Researcher: The target is a putative N-formylglutamate amidohydrolase from Gammaproteobacteria.

Target sequence: MKPFEFTQGSLPLLVSIPHAGTALTPEVEQGLSEAARGLPDTDWHIPQLYDFVREMGASVLVANYSRFVIDMNRPPDNEALYTTATTGLYPETLFDGTPTFKPGMTPSDAQRLGYLATLWTPYHQQIQKELARIKQKFGYALLFDAHSIASVIPRLFDGQLPDVNLGTNGGLSCSPAIAEGLTEICAAQSSFSWVMNGRFKGGYITRAYGKPEENQHAVQLELAQCNYMDETPPFNWRGDKASTLQPLLKQLIDRMLKR

Starting minibinder: SEDEEKLKRFFREEMGLTDKEIKFLMEAAEVYIRRKIDFGDDEDEDELNEAISKFLKLIAKKLKKWPLTKKQRKMILKEIRKFVRKKL

Computed backbone of the complex, before any changes:
Amino acid sequence: MKPFEFTQGSLPLLVSIPHAGTALTPEVEQGLSEAARGLPDTDWHIPQLYDFVREMGASVLVANYSRFVIDMNRPPDNEALYTTATTGLYPETLFDGTPTFKPGMTPSDAQRLGYLATLWTPYHQQIQKELARIKQKFGYALLFDAHSIASVIPRLFDGQLPDVNLGTNGGLSCSPAIAEGLTEICAAQSSFSWVMNGRFKGGYITRAYGKPEENQHAVQLELAQCNYMDETPPFNWRGDKASTLQPLLKQLIDRMLKR
Amino acid sequence: SEDEEKLKRFFREEMGLTDKEIKFLMEAAEVYIRRKIDFGDDEDEDELNEAISKFLKLIAKKLKKWPLTKKQRKMILKEIRKFVRKKL
Repeated sequence: MKPFEFTQGSLPLLVSIPHAGTALTPEVEQGLSEAARGLPDTDWHIPQLYDFVREMGASVLVANYSRFVIDMNRPPDNEALYTTATTGLYPETLFDGTPTFKPGMTPSDAQRLGYLATLWTPYHQQIQKELARIKQKFGYALLFDAHSIASVIPRLFDGQLPDVNLGTNGGLSCSPAIAEGLTEICAAQSSFSWVMNGRFKGGYITRAYGKPEENQHAVQLELAQCNYMDETPPFNWRGDKASTLQPLLKQLIDRMLKR
Repeated sequence: SEDEEKLKRFFREEMGLTDKEIKFLMEAAEVYIRRKIDFGDDEDEDELNEAISKFLKLIAKKLKKWPLTKKQRKMILKEIRKFVRKKL
């Protein structure tokens, strides 16, 4: 299986979907704990939710492998020898803190280096290639990093997460005009709660590629999953909910395109 | 294979690597090769060479944490490149 699916568009926008993949390597598939087998912490259905951006002409990049193999939204030097308190390049725990792997079944350091070389690196090379192509053609490039997460995870945040969580790395990943425009779109409606730079300010992709001084702008959107899907297994798509959310998502994308 | 045993001997006898270090390097190379083959290969020679160079940069970062000279690291990377190139 390829590490990702990429579709080139005509707009100065790349939509990155790094956590919707469900493919597993044999060693990860064998080693997953019972709690991890249903692939919780997956950004389920994000490619479907954002399908409208393809018709608009955006470039789209979708990771095929699960974050439990390797997290595309973490730095490559988050060494295999370290574990983070929440999740890292190689997640050792689920968001709720339970182990990702059965005891003694964690992939070897050599296997994880292989994931970095053959999954993480090609995904990021594709981002770099596409942003460079867009910038050469248009003089600037836009990156929208599309994510979702369960609405209630007490280990990560108090209470219920806002519906729409925009991240600009505290204003560092895009121009102020973009951040202000997105905020205005969110503030002009009352159907979905929202925050800018709350719990989710942007992960590695936003921080690494959001360089507004180089005419390259990145924004992360972390959606509360309950707004378009069921948050319990089997994580069903809710077309009735998604249809109410997608107009707002399109407004945000349209606004970003205007800079 | 004969190529694998030859590389292991180089690591042990010429570079003085421990069994644990040799196991890591052999496994890393074999995992990389297997995954490159499993993805299929639409790459031309220049693309393949660039991909292998990037893999070797990841190995190089790991080697810097080992008690090796710069010369030894270069020799190790050269032999790993030869092994990987031959299998791909």

Modeller: Nothing here is measured; all structures and outcomes are computed predictions.

Researcher: What would you expect from A28M in the binder's second helix?

Modeller: Expect much weaker binding. Binder A28 only grazes target A110 and L113, and with methionine the model finds no reliable placement for the binder. There may be too little room for a long side chain. The starting design remains the current lead.

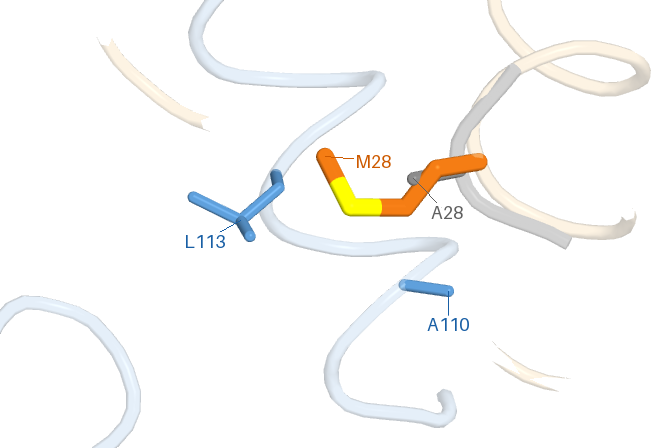
A28M beside target A110 and L113, with the old side chain in gray, the new one in orange and target residues in blue. Each close-up shows one of several predicted models, with close polar atoms joined by dashes; a bond that most other predictions lack is treated as absent in the text.

Researcher: How does a variant with R35M, D41N and L58Y compare with the current lead?

Modeller: It is predicted to bind more tightly, and becomes the current lead. Binder M35 still rests against target T118 but gives up arginine's hydrogen bond to it. Loop position 41 has no lasting contact either way. In the third helix, Y58 keeps leucine's packing on target L113, L116 and A117 and adds a hydrogen bond to T121. The binder shifts, and its E27 loses its hydrogen bond to target S108. Tyrosine's ring and hydroxyl plausibly suit a greasy patch with a polar edge, but no single mutation can take the credit.

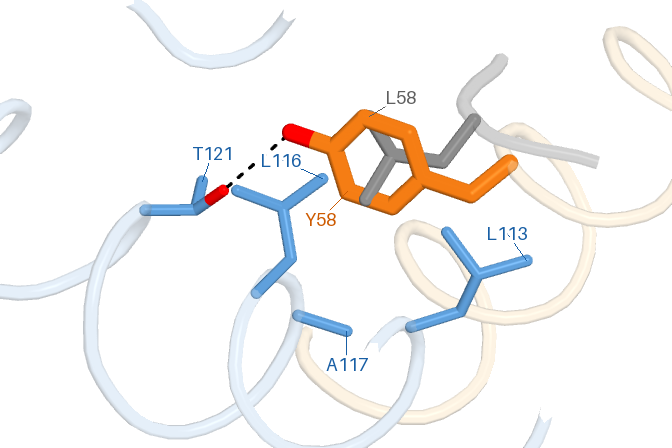
L58Y with target L113, L116, A117 and T121.

Researcher: Do E27R and V31L together reduce binding?

Modeller: Yes, sharply, in the prediction, so neither is kept. In the current lead, binder E27 brushes target S108 and A110, while V31 sits against A110 and Q111. The variant has no convincing bound arrangement. Charge reversal or added bulk could be responsible; this step cannot separate them.

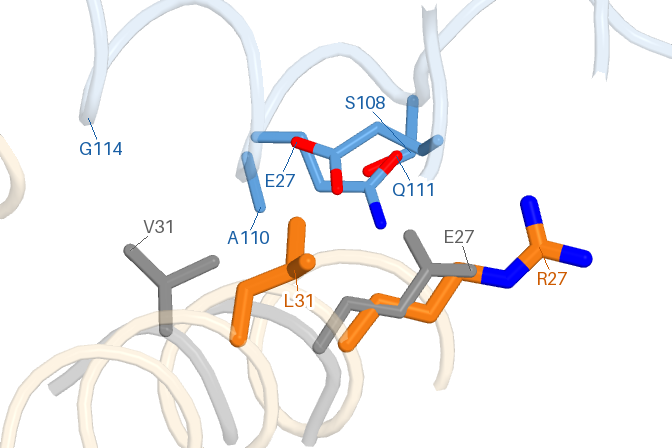
V31L and E27R laid onto the earlier pose, with target E27, S108, A110, Q111 and G114.

Researcher: If A28M and V31H were the only differences from the current lead, would binding stay the same?

Modeller: No, predicted binding falls steeply, and both are dropped. Binder A28 and V31 both lie by target A110, and with the larger residues the model cannot dock the binder confidently. A28M did that alone earlier, so we learn little about histidine.

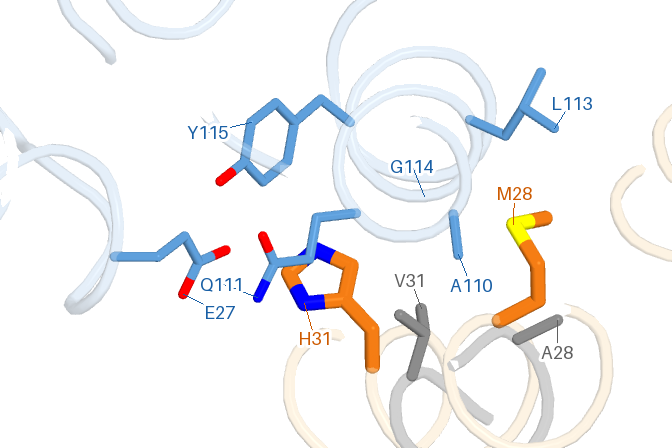
V31H and A28M with target E27, A110, Q111, L113, G114 and Y115.

Researcher: What would you expect from E27Q with A51N?

Modeller: Expect far weaker binding, so the current lead stands. Binder E27 lightly touches target S108 and A110, and binder A51, in the third helix, skims A117 and T118. No dependable pose survives the change. Losing the charge may matter, or asparagine may fit badly where a methyl group sat.

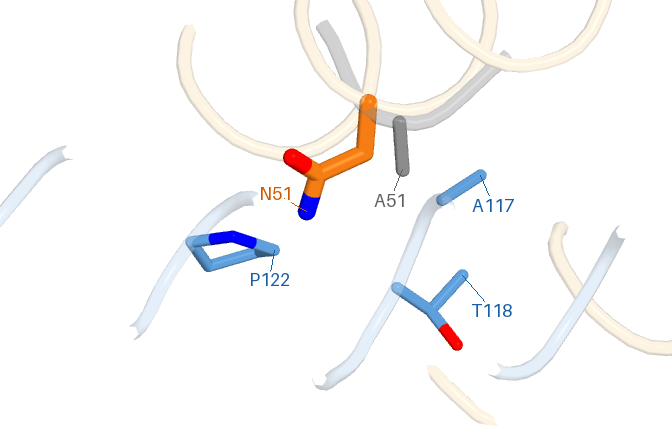
A51N with target A117, T118 and P122.

Researcher: Describe how the variant with F39A and K57E binds.

Modeller: More tightly than the current lead, the model predicts, and it takes over. Binder F39 lay against target M1, P3, T118 and L119 in the starting design, but had already lost those contacts before this step. Neither position 39 nor 57 engages the target steadily, before or after, so contacts do not explain the gain.

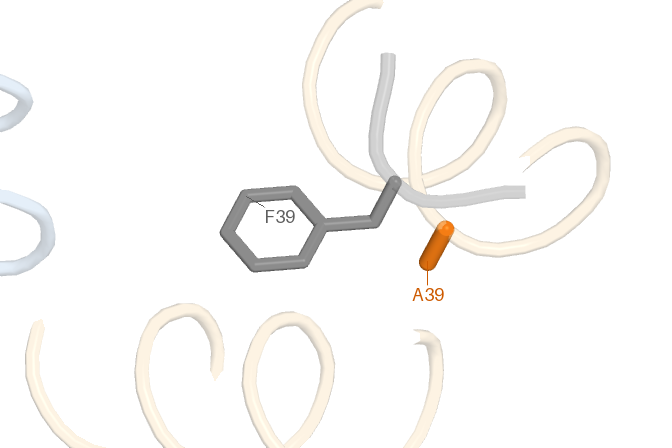
F39A, with no target residue near enough to draw.

Researcher: Does combining E27L, V31F and Y58W reduce binding?

Modeller: Yes, the computed loss is large, and none is retained. Binder L27 now presses on target D109 and A110. F31 keeps valine's contact with A110 but trades Q111 for G114 and T118. W58 retains the hydrogen bond to T121 and the packing on L116 and A117, adding L113 and T121. The binder adopts a different pose, perhaps to accommodate the bulk. Broader hydrophobic contact does not guarantee a better design.

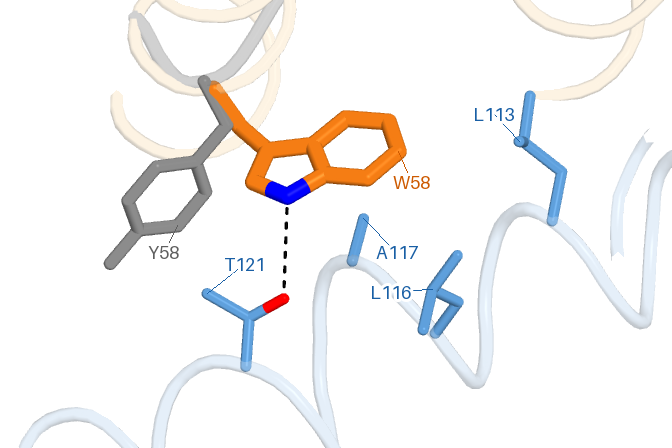
Y58W with target L113, L116, A117 and T121, the old binder laid onto the new pose.

Researcher: With E27R as the only difference, would binding remain the same?

Modeller: No, it is predicted to drop greatly, and glutamate stays. Binder E27 only skims target S108 and A110, yet arginine leaves the model without a trustworthy complex. This mutation could therefore account for the earlier result with V31L. Those residues lie at the start of a target helix, where exposed backbone amides generally favor a negative charge, which may explain the sensitivity.

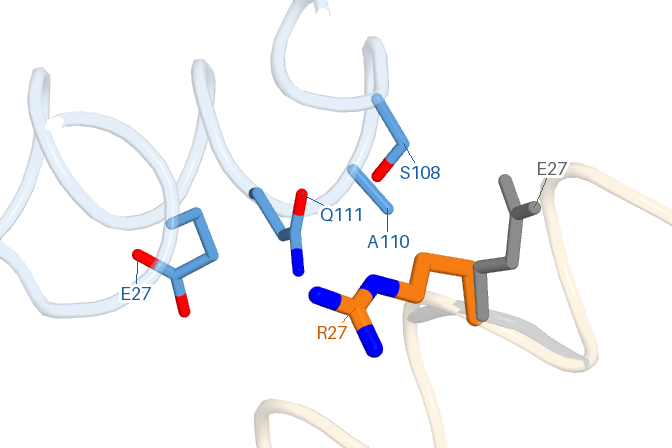
E27R laid onto the earlier pose, with target E27, S108, A110 and Q111.

Researcher: What would you expect if F24V and K65I were applied?

Modeller: Expect roughly unchanged binding, so the current lead is kept. Binder F24 covers target D109, A110 and L113, whereas valine just reaches the latter two. Position 65 has no steady contact with either side chain. The binder slides, settling its A28 against target A110 and L113 and its Y32 against A117, while some other packing is lost. The new contacts may make up for the missing ring.

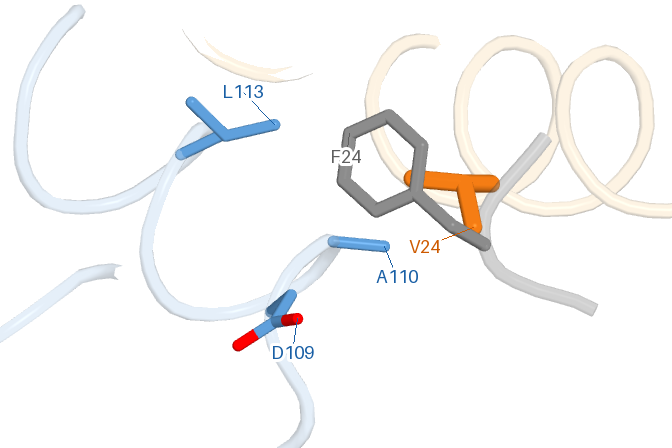
F24V with target D109, A110 and L113.

Researcher: How does the variant with E27F and F55I compare?

Modeller: It is modelled as binding far more weakly and is set aside. Binder F55 lies across target L113, G114 and A117, where the small glycine and alanine plausibly leave room for a flat ring. Branched isoleucine may fit less well, but binder E27 also loses its charge beside target S108 and A110. With no reliable pose, the cause stays open.

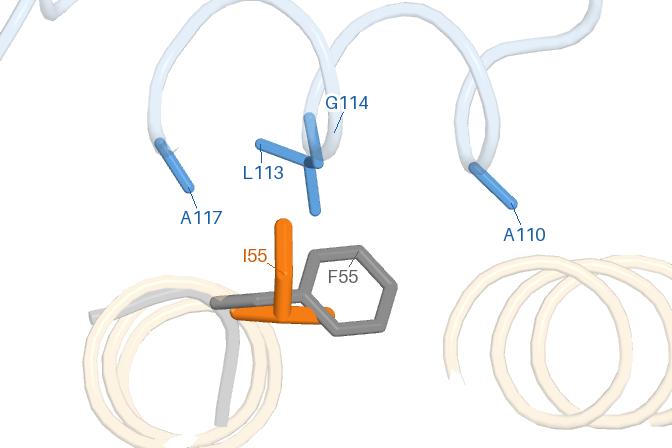
F55I laid onto the earlier pose, with target A110, L113, G114 and A117.

Researcher: Does E50D reduce binding?

Modeller: No, it increases predicted binding, giving a new current lead. Binder E50, in the third helix, grazes target Q125, while the shorter aspartate makes no lasting contact. The pose shifts, and binder E27 now hydrogen-bonds to target S108 and Q111 and packs against A110, though binder F24, V31 and A51 each give up some packing. The benefit seems indirect, perhaps arising from this better seating of E27.

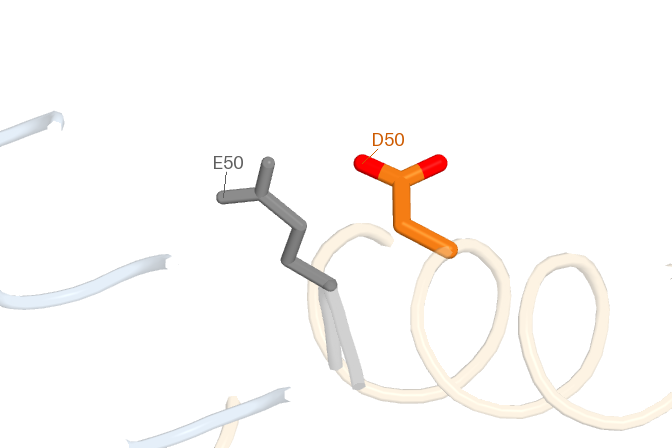
E50D, the old binder laid onto the new pose, with no target residue near enough to draw.

Researcher: If D38Y and K62A were the only differences, would binding remain the same?

Modeller: Yes, about the same by prediction, and neither is adopted. Binder residue 38 hydrogen-bonds to target M1 backbone to backbone, so the bond can outlast a side-chain swap. Tyrosine adds packing on M1, while binder position 62 exchanges a glancing contact with target D109 for one with Y82. Together these peripheral changes bring no evident gain.

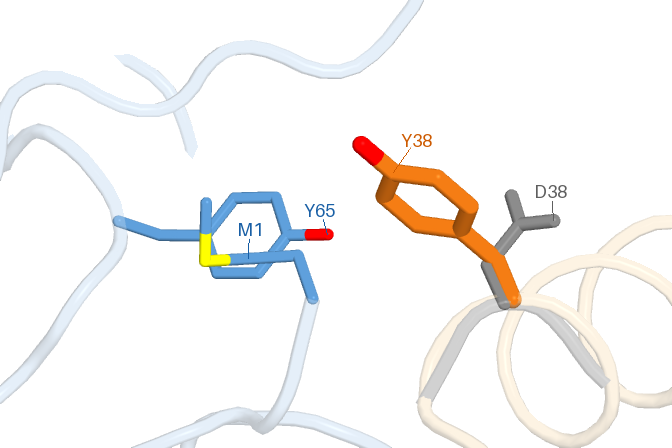
D38Y with target M1 and Y65.

Researcher: What would you expect from Y58R?

Modeller: Expect much weaker binding; tyrosine stays. Binder Y58 packs against target L113, L116 and A117 and hydrogen-bonds to T121, but arginine keeps only L116. The binder moves, and its E27 loses its hold on target S108, A110 and Q111. A flexible, charged side chain probably covers this nonpolar patch poorly compared with leucine or tyrosine.

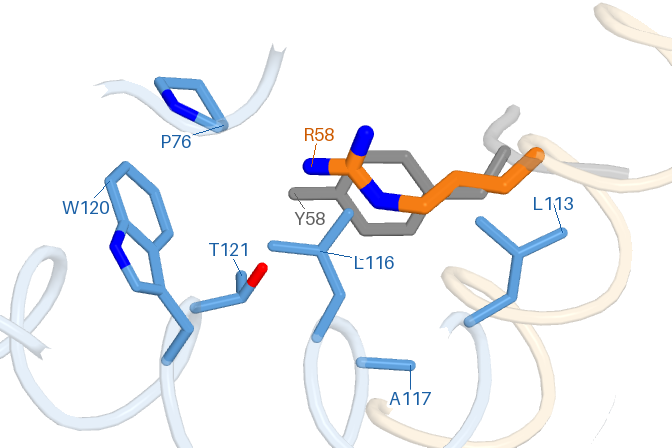
Y58R with target P76, L113, L116, A117, W120 and T121.

Researcher: Describe how the variant with R34A and K65I binds.

Modeller: Much more weakly than the current lead, according to the model, so both are discarded. Binder R34 leans on target P26 and forms a salt bridge with the target's E27; alanine does neither. Binder K65 loses a faint contact with target A80, and the binder's own E27 lets go of target A110 and Q111. The salt bridge is a tempting explanation, but the two mutations are confounded.

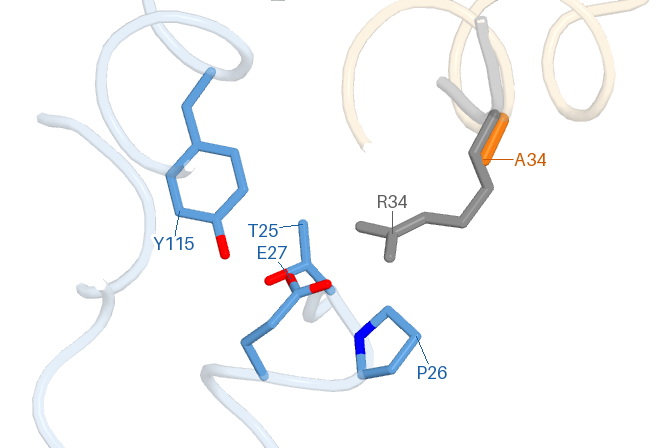
R34A with target T25, P26, E27 and Y115.

Researcher: Does K65I alone reduce binding?

Modeller: Yes, the predicted reduction is large, and lysine stays. Beyond the light touch on target A80, binder K36, K54 and Y58 lose packing on target T118, T121 and L116 respectively, although binder F24 and V31 gain some. The previous loss therefore cannot be pinned on R34A. Yet K65I was tolerated alongside F24V in an earlier design, so its effect seems to depend on context, and local contacts do not explain it.

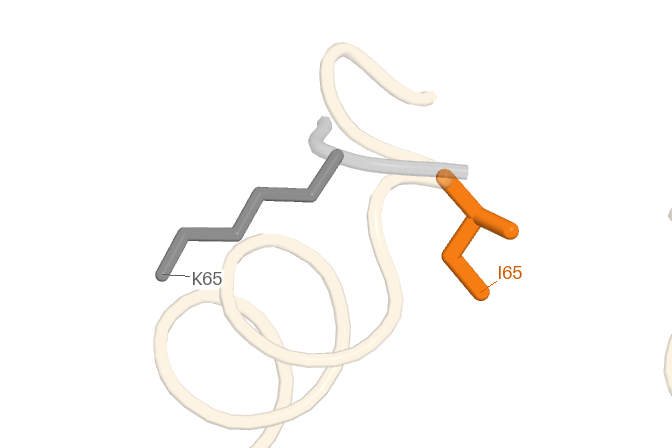
K65I, the old binder laid onto the new pose, with no target residue near enough to draw.

Researcher: Which design is best overall?

Modeller: The one carrying R35M, F39A, D41N, E50D, K57E and L58Y. It is predicted to bind far better than the start, with a confidently modelled interface.

Final sequence: SEDEEKLKRFFREEMGLTDKEIKFLMEAAEVYIRMKIDAGNDEDEDELNDAISKFLEYIAKKLKKWPLTKKQRKMILKEIRKFVRKKL

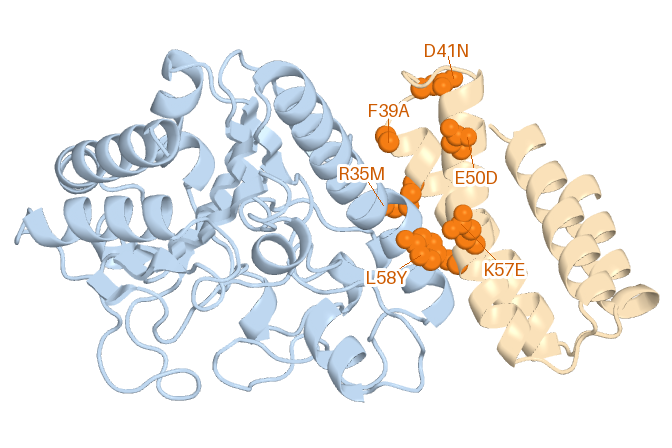
The whole final complex, with the target pale blue, the binder pale orange and side chains that differ from the start as orange spheres.

Researcher: What does this target want from a binder?

Modeller: The predictions favor two helices covering the target from S108 to T121. On the binder's third helix, F55, Y58 and I59 supply hydrophobic packing around target L113, L116 and A117, with tyrosine also hydrogen-bonding to T121. On the second, they favor glutamate at 27 facing target S108 and Q111, and compact residues at 28 and 31, although 31 was never changed alone. Binder Y32 and M35 pack around target T118, and R34 pairs with target E27, but their individual worth is untested. Binder positions 24, 38 and 62 appear more forgiving.

The predictions argue against arginine at binder 27 or 58, methionine at 28 and, in this design, isoleucine at 65. They also suggest watching the margins, since even shortening a side chain at position 50 can reseat the interface.